# Designing an antibody Fv against dihydroorotate dehydrogenase

The target is dihydroorotate dehydrogenase from Paremcibacter congregatus: MPDREEYDRLVYKIIPTCDWEAACVAGVYTGSADDQRDGYIHFSTREQVRGTLARHFAGQDNLLLLAVVANDLDSSALKYETSRRGEKFPHLYGNLFPSAVEARYMIHLTEAGEHSVEF

The starting Fv, numbered sequentially along each chain: VH: EVQLVESGGGLVQPGGSLRLSCAASGFTVSFYDMSWVRQAPGKGLEWVATILPGGSETYYLDSVKGRFTISRDSSKNTLYLQMNSLRAEDTAVYYCAPGEFMEENYWGQGTLVTVSS VL: DIQMTQSPSSLSASVGDRVTITCKASQNIDFKLAWYQQKPGKAPKTLIYLADILETGVPSRFSGSGSGTDFTLTISSLQPEDFATYFCLQSYSYPRTFGQGTKVEIK

This is the structural model for those sequences.
Amino acid sequence: MPDREEYDRLVYKIIPTCDWEAACVAGVYTGSADDQRDGYIHFSTREQVRGTLARHFAGQDNLLLLAVVANDLDSSALKYETSRRGEKFPHLYGNLFPSAVEARYMIHLTEAGEHSVEF
Amino acid sequence: EVQLVESGGGLVQPGGSLRLSCAASGFTVSFYDMSWVRQAPGKGLEWVATILPGGSETYYLDSVKGRFTISRDSSKNTLYLQMNSLRAEDTAVYYCAPGEFMEENYWGQGTLVTVSS
Amino acid sequence: DIQMTQSPSSLSASVGDRVTITCKASQNIDFKLAWYQQKPGKAPKTLIYLADILETGVPSRFSGSGSGTDFTLTISSLQPEDFATYFCLQSYSYPRTFGQGTKVEIK
């Protein structure tokens, strides 16, 4: 079990703007359809964000990138687990509350069809 | 383009009331932490109040609890600070700003509140 | 309440100098520290948030570091437009608290 600083201080969620707005109205985000099927909310590390955008959000606009301080999440609920590609991803076994989001960034879709975000 | 414009400041006697407004464009205030921060003339910055998204959770500086109320009106995309029982120590420029959840380079220009006999 | 103590309260420096301002929290605030710049008669401007993330449009000569209780703002080569007052803010708990400010003046 790794115990070094490679656990990230921030974890990131890519989310359609309308879904986050609905979560703010509801007071809780319970995950995407994929998250609910898998039983946890999928997060990305900073280094994984662009890969996740390319693989799962290609061509989609109206996206937000949410930043959450990992230490603000229940340590027993946030787990780094191997995905189908063998890479470890942060998974939250629980809900995300709007008050836990520390920063948010608009993700723009360029004319070339690529995502642009500075975070 | 994100803009925040404060208004409603002015001269008021001790014990009086004022309502500050912060009109926002370029984002929806009810989905963000929103704060009031004040600065007395020649002094530093002081956090006053925050309203969270989702629930109606609000937080206040101890010296303003019970006198000030932070609120928002989603239909007008506007943040408010209702200030009652004003004291001389409340004299300051009042700024509104998004809280820690958004890039904070979109502070408003401020509105001056002067509490004086 | 978490007290934020900035050092120094003021400093004089020349263009091109490396400037270091520190902010100490009275308890652990993890990385929940922001730095602001304020020029006379103007609203504050965010420089850095979450201890070390540079706000969009802020020059790369500004950097932040630290975690826990001890935080540092560094200006690697002071420019004429950097003469201002700098504040830190903790966002770990309520009430949110600012440091008292550090005035950076021309020598």

All structures and outcomes here reflect a model's predictions, not laboratory measurements.

## VH F101W and VL K32R

What comes of enlarging residues in CDR-H3 and CDR-L1?

By the model, this variant is less likely to bind than the start. The pose shifts, and W101 loses the phenylalanine's packing against target E102. VL K32 touches target V69 and forms salt bridges with D72 and E102, whereas arginine keeps only the D72 bridge. Both replacements are dropped.

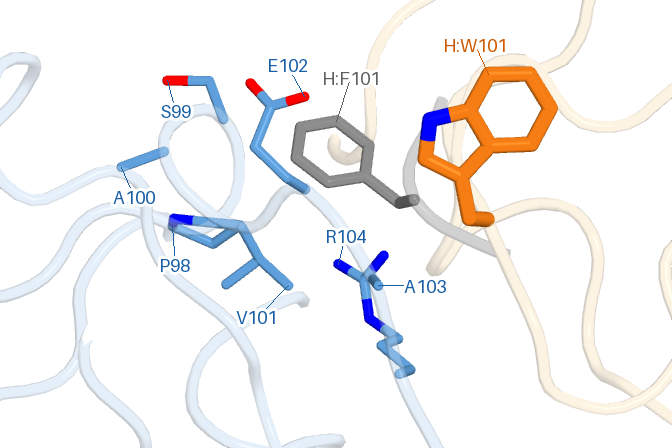
VH F101W near target E102 and R104, with the old side chain gray, the new one orange and target residues blue. Throughout, dashed lines are the polar contacts of just the one model drawn; a bond that most other predictions lack is treated as absent in the text.

## VL S91T and S93D

How do two replacements in CDR-L3 fare?

The variant is predicted to be more likely to bind and becomes the working design. Neither position touches the target steadily, before or after. VH E100 gains a salt bridge with target R104, so the benefit may be indirect.

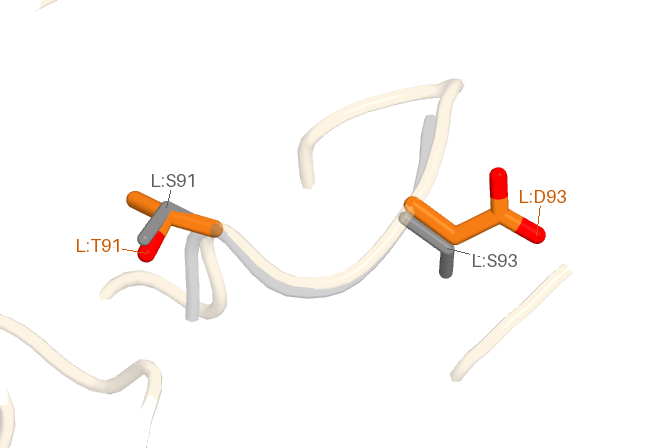
VL S91T and S93D, with no target residue close enough to draw.

## VH D33N and VL Y49H

What follows from an amide in CDR-H1 and a smaller ring in the VL framework?

The model finds binding more likely, and both replacements stay. Unlike the aspartate, N33 hydrogen-bonds to target R104. H49 keeps the tyrosine's hydrogen bond to target Y105 and adds packing against it. VH F31 gains contacts with target T17 and W20, although VH F101 loses a backbone hydrogen bond to R104. Either replacement could be responsible.

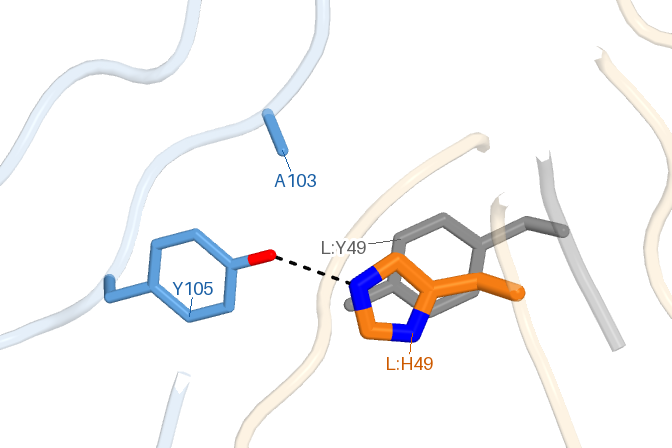
VL Y49H beside target A103 and Y105.

## VH F27V and E57S

What if side chains in CDR-H1 and CDR-H2 shrink?

Binding becomes far less likely, by the model, so neither is kept. Valine loses F27's packing on target M106, probably for lack of reach, and serine loses E57's faint contact with target S99. VH F31 also leaves target W20, and VH L52 leaves S99.

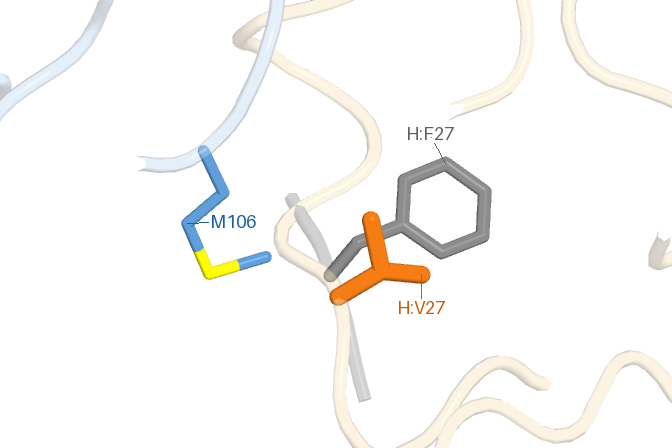
VH F27V beside target M106.

## VH P53Y and E103T

How does tyrosine in CDR-H2 combine with threonine in CDR-H3?

The pair is predicted to be far less likely to bind and is discarded. P53 rests against target W20 and C24. Tyrosine keeps C24, reaches P98 and hydrogen-bonds to the S99 backbone, but gives up W20, as does VH F31. T103 trades the glutamate's packing on target Y105 for a graze of M106. The new contacts apparently cannot repay the losses.

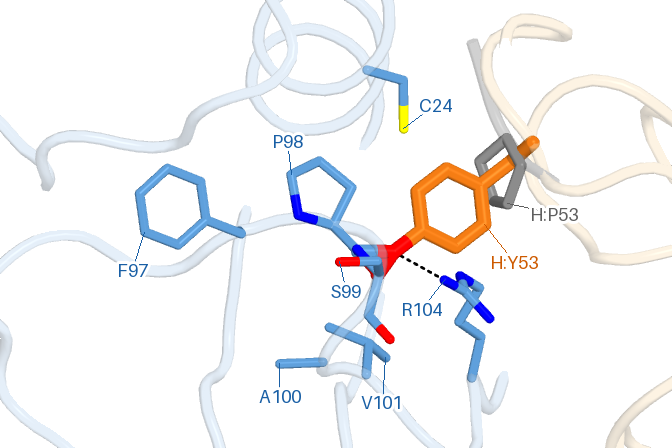
VH P53Y near target C24, P98 and S99.

## VH M102Q

What does a polar side chain of similar length do at this CDR-H3 position?

By the model, it makes the Fv more likely to bind, and it joins the working design. Methionine only brushes target R104, while glutamine lies against Y105, E118 and F119. Its amide may better suit this partly polar patch at the target's C-terminus.

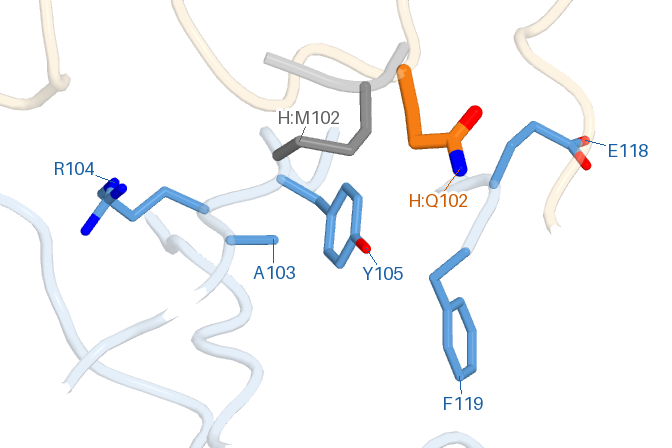
VH M102Q near target R104, Y105, E118 and F119.

## VH Q102L and VL F31M

What happens with leucine in CDR-H3 and methionine in CDR-L1?

This variant is less likely to bind, the model says, and is set aside. Leucine loses all the glutamine's contacts, and VH N33 loses its bond to target R104. VL M31 covers target R9, L10 and V69 just as phenylalanine does, so the branched, nonpolar leucine is the likelier cause.

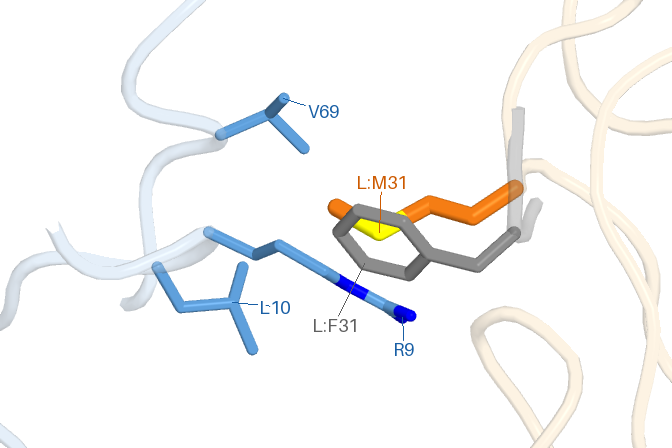
VL F31M beside target R9, L10 and V69.

## VH Y32G and E103D

What is the effect of removing a CDR-H1 ring and shortening a CDR-H3 acid?

The model rates binding less likely, leaving the working design unchanged. Glycine retains little of Y32's contact with target R104. In the working design, E103 lies against target M106 and hydrogen-bonds to H108. The shorter aspartate instead touches Y105 and bonds to the R104 and M106 backbone. VH F31 loses its packing on target T17 and W20, and VH N33 its bond to R104.

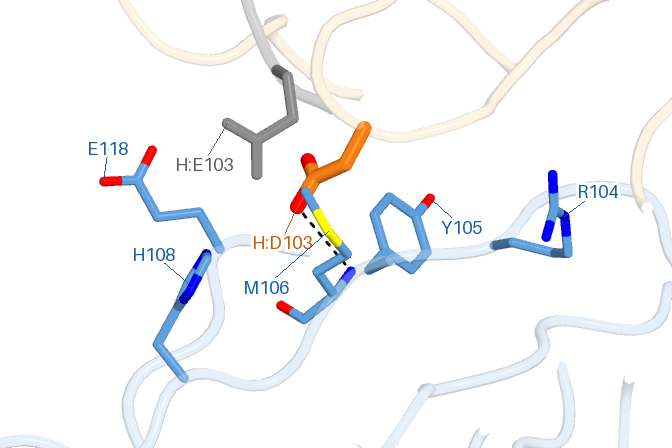
VH E103D near target R104, M106 and H108, with the old binder laid onto the new pose.

## VH F31S and VL L50M

How does the Fv respond to serine in CDR-H1 and methionine in CDR-L2?

It is far less likely to bind, by the model, and both are rejected. The variant cannot be placed reliably on the target, so its contacts are unknown. VH F31 normally covers target T17, W20, E21 and L64, while VL L50 meets L10 and E102. Losing the large ring is a plausible cause, though methionine may contribute.

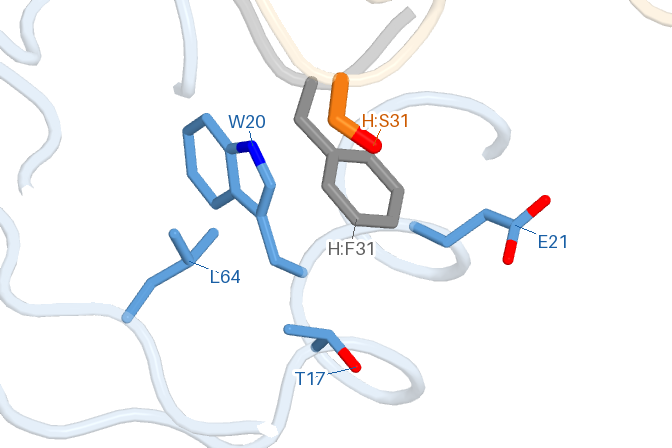
VH F31S laid onto the earlier design's pose, near target T17, W20, E21 and L64.

## VH F27P and F101H

What if phenylalanines in CDR-H1 and CDR-H3 give way to proline and histidine?

Binding is predicted to be less likely, and the working design stands. Proline loses F27's light touch on target M106. H101 exchanges faint contacts with target R104 and M106 for packing on A103 and Y105. The cost may lie elsewhere, as VH F31 parts from target W20 and VH N33 loses its R104 bond.

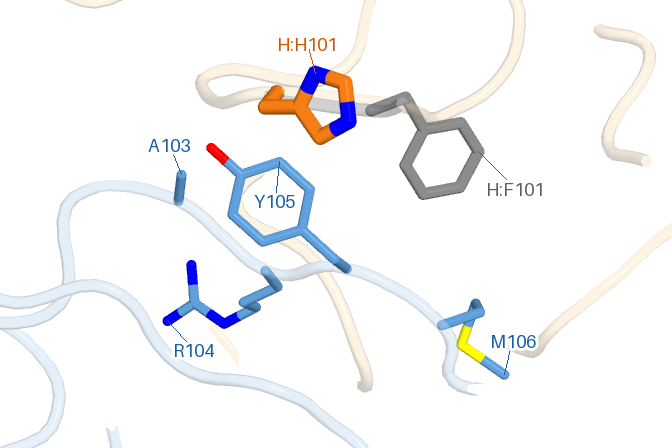
VH F101H beside target A103 through M106.

## VH N33W and VL F31M

What does tryptophan in CDR-H1 do alongside methionine in CDR-L1?

The model judges this variant far less likely to bind, and it is dropped. W33 touches target S99 but lacks the asparagine's bond to R104, and VH F31 comes off T17 and W20. VL M31 holds target R9 and L10 but loses V69. The bulky tryptophan may disturb the fit of its loop.

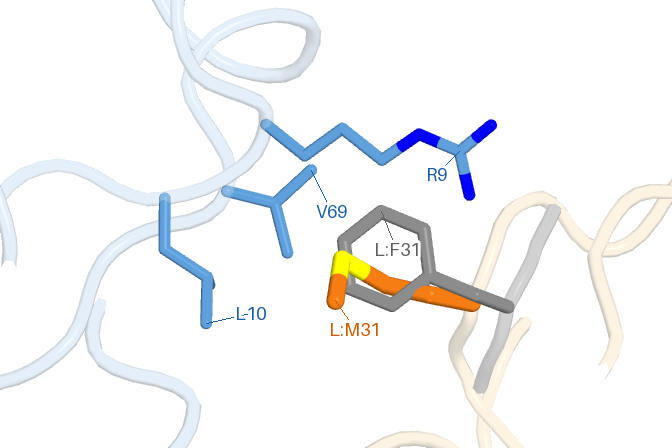
VL F31M near target R9, L10 and V69.

## VH E100F and VL K32H

What results when rings replace charged residues in CDR-H3 and CDR-L1?

By the model, binding is far less likely, so neither carries forward. No dependable pose emerges. In the working design, E100 pairs with target R104 despite sitting near the like-charged E102, and K32 pairs with target D72 and E102. Phenylalanine and a mostly neutral histidine probably cannot replace those salt bridges.

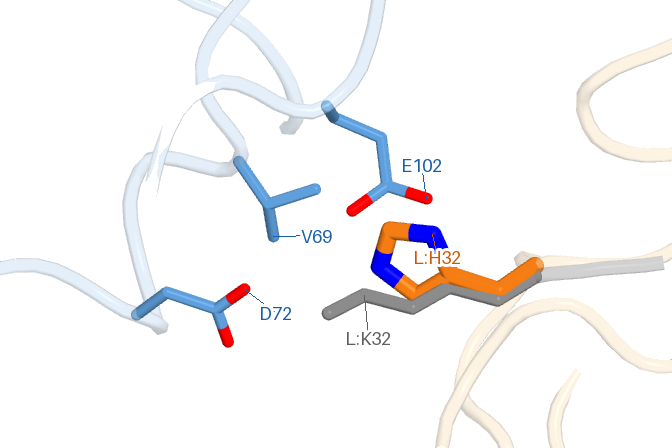
VL K32H laid onto the earlier design's pose, near target V69, D72 and E102.

## VH G99A and VL T56R

How do an added methyl in CDR-H3 and an arginine in CDR-L2 fare?

The variant is more likely to bind, by the model, and becomes the working design. Threonine just grazes target E118, while the longer arginine lies against it and hydrogen-bonds to S116. Position 99 makes no steady contact either way, though alanine might stiffen the loop. VH E100 gains a backbone hydrogen bond with target R104, VL I53 reaches F119, and VL K32 leaves V69. The replacements' shares cannot be separated.

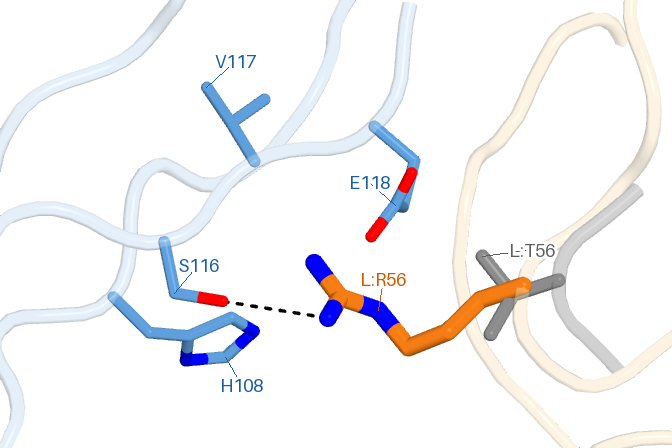
VL T56R near target S116 and E118.

## VH F31Y and F101Y

What does adding a hydroxyl to rings in CDR-H1 and CDR-H3 do?

It leaves the Fv far less likely to bind in the model, and both phenylalanines stay. Y31 keeps target E21 but loses T17 and W20, and its backbone hydrogen bond switches from W20 to R104. Y101 moves from target M106 to Y105, and VH Q102 loses E118. The site beside W20 may have no room for a hydroxyl, though either replacement could cause the shift.

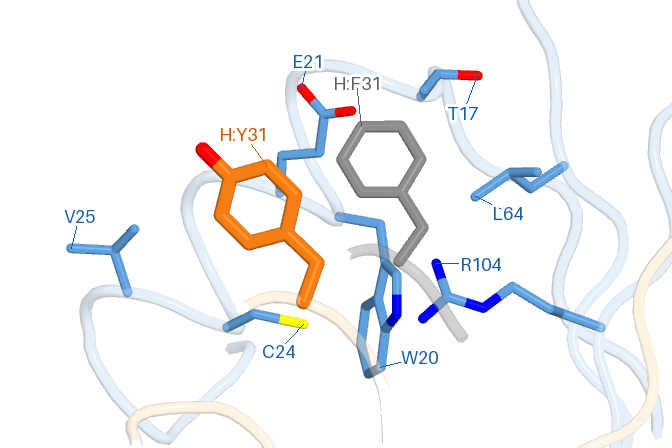
VH F31Y near target T17, W20, E21 and R104.

## VH N33S

How does a smaller polar residue behave at this CDR-H1 position?

Serine alone makes binding far less likely, by the model, so asparagine stays. The hydrogen bond to target R104 disappears, presumably because serine is too short. VH F27 leaves target M106, and VH F31 shifts from T17 and W20 toward C24 and R104. This suggests that N33 helps position the whole loop.

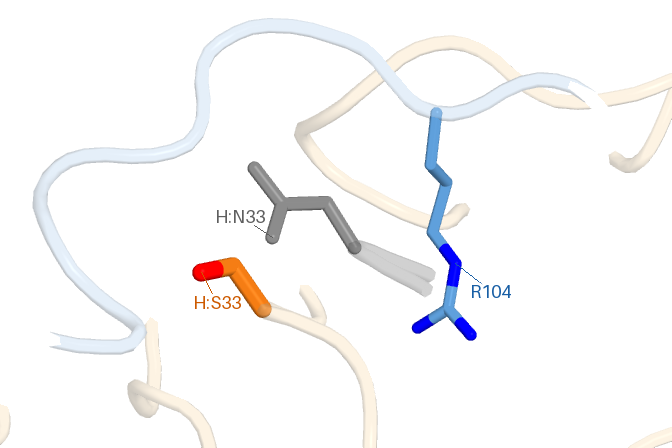
VH N33S beside target R104.

## The resulting design

The best design carries VH D33N, G99A and M102Q with VL Y49H, T56R, S91T and S93D. By the model, it is far more likely to bind than the start, and its interface is predicted with confidence.

Its sequence: VH: EVQLVESGGGLVQPGGSLRLSCAASGFTVSFYNMSWVRQAPGKGLEWVATILPGGSETYYLDSVKGRFTISRDSSKNTLYLQMNSLRAEDTAVYYCAPAEFQEENYWGQGTLVTVSS VL: DIQMTQSPSSLSASVGDRVTITCKASQNIDFKLAWYQQKPGKAPKTLIHLADILERGVPSRFSGSGSGTDFTLTISSLQPEDFATYFCLQTYDYPRTFGQGTKVEIK

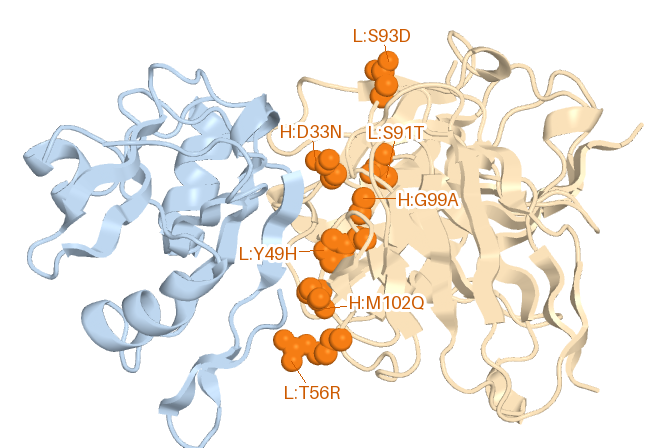
The final complex, with the target pale blue, the binder pale orange and side chains that differ from the start as orange spheres.

## What this target wants

The predictions favor phenylalanine at VH 31 and compact proline at VH 53 against the target helix bearing W20. On the target strand from E102 to H108, they favor asparagine at VH 33 bonding to R104, supported by VH Y32 and E100. VH F27 and F101 cover M106, VH E103 reaches H108, and VL H49 meets Y105.

Toward the target's C-terminus, long polar side chains do well in the model: glutamine at VH 102 and arginine at VL 56. VL K32 and D52 complement the charges of target D72, E102 and R9, while nonpolar VL F31 and L50 cover L10.

The predictions argue against shrinking or enlarging VH N33, losing charge pairs, and changes that pull VH F31 away from target W20, even when new contacts form elsewhere. Evidence from single replacements exists only for VH 33 and 102, so the other preferences are more tentative.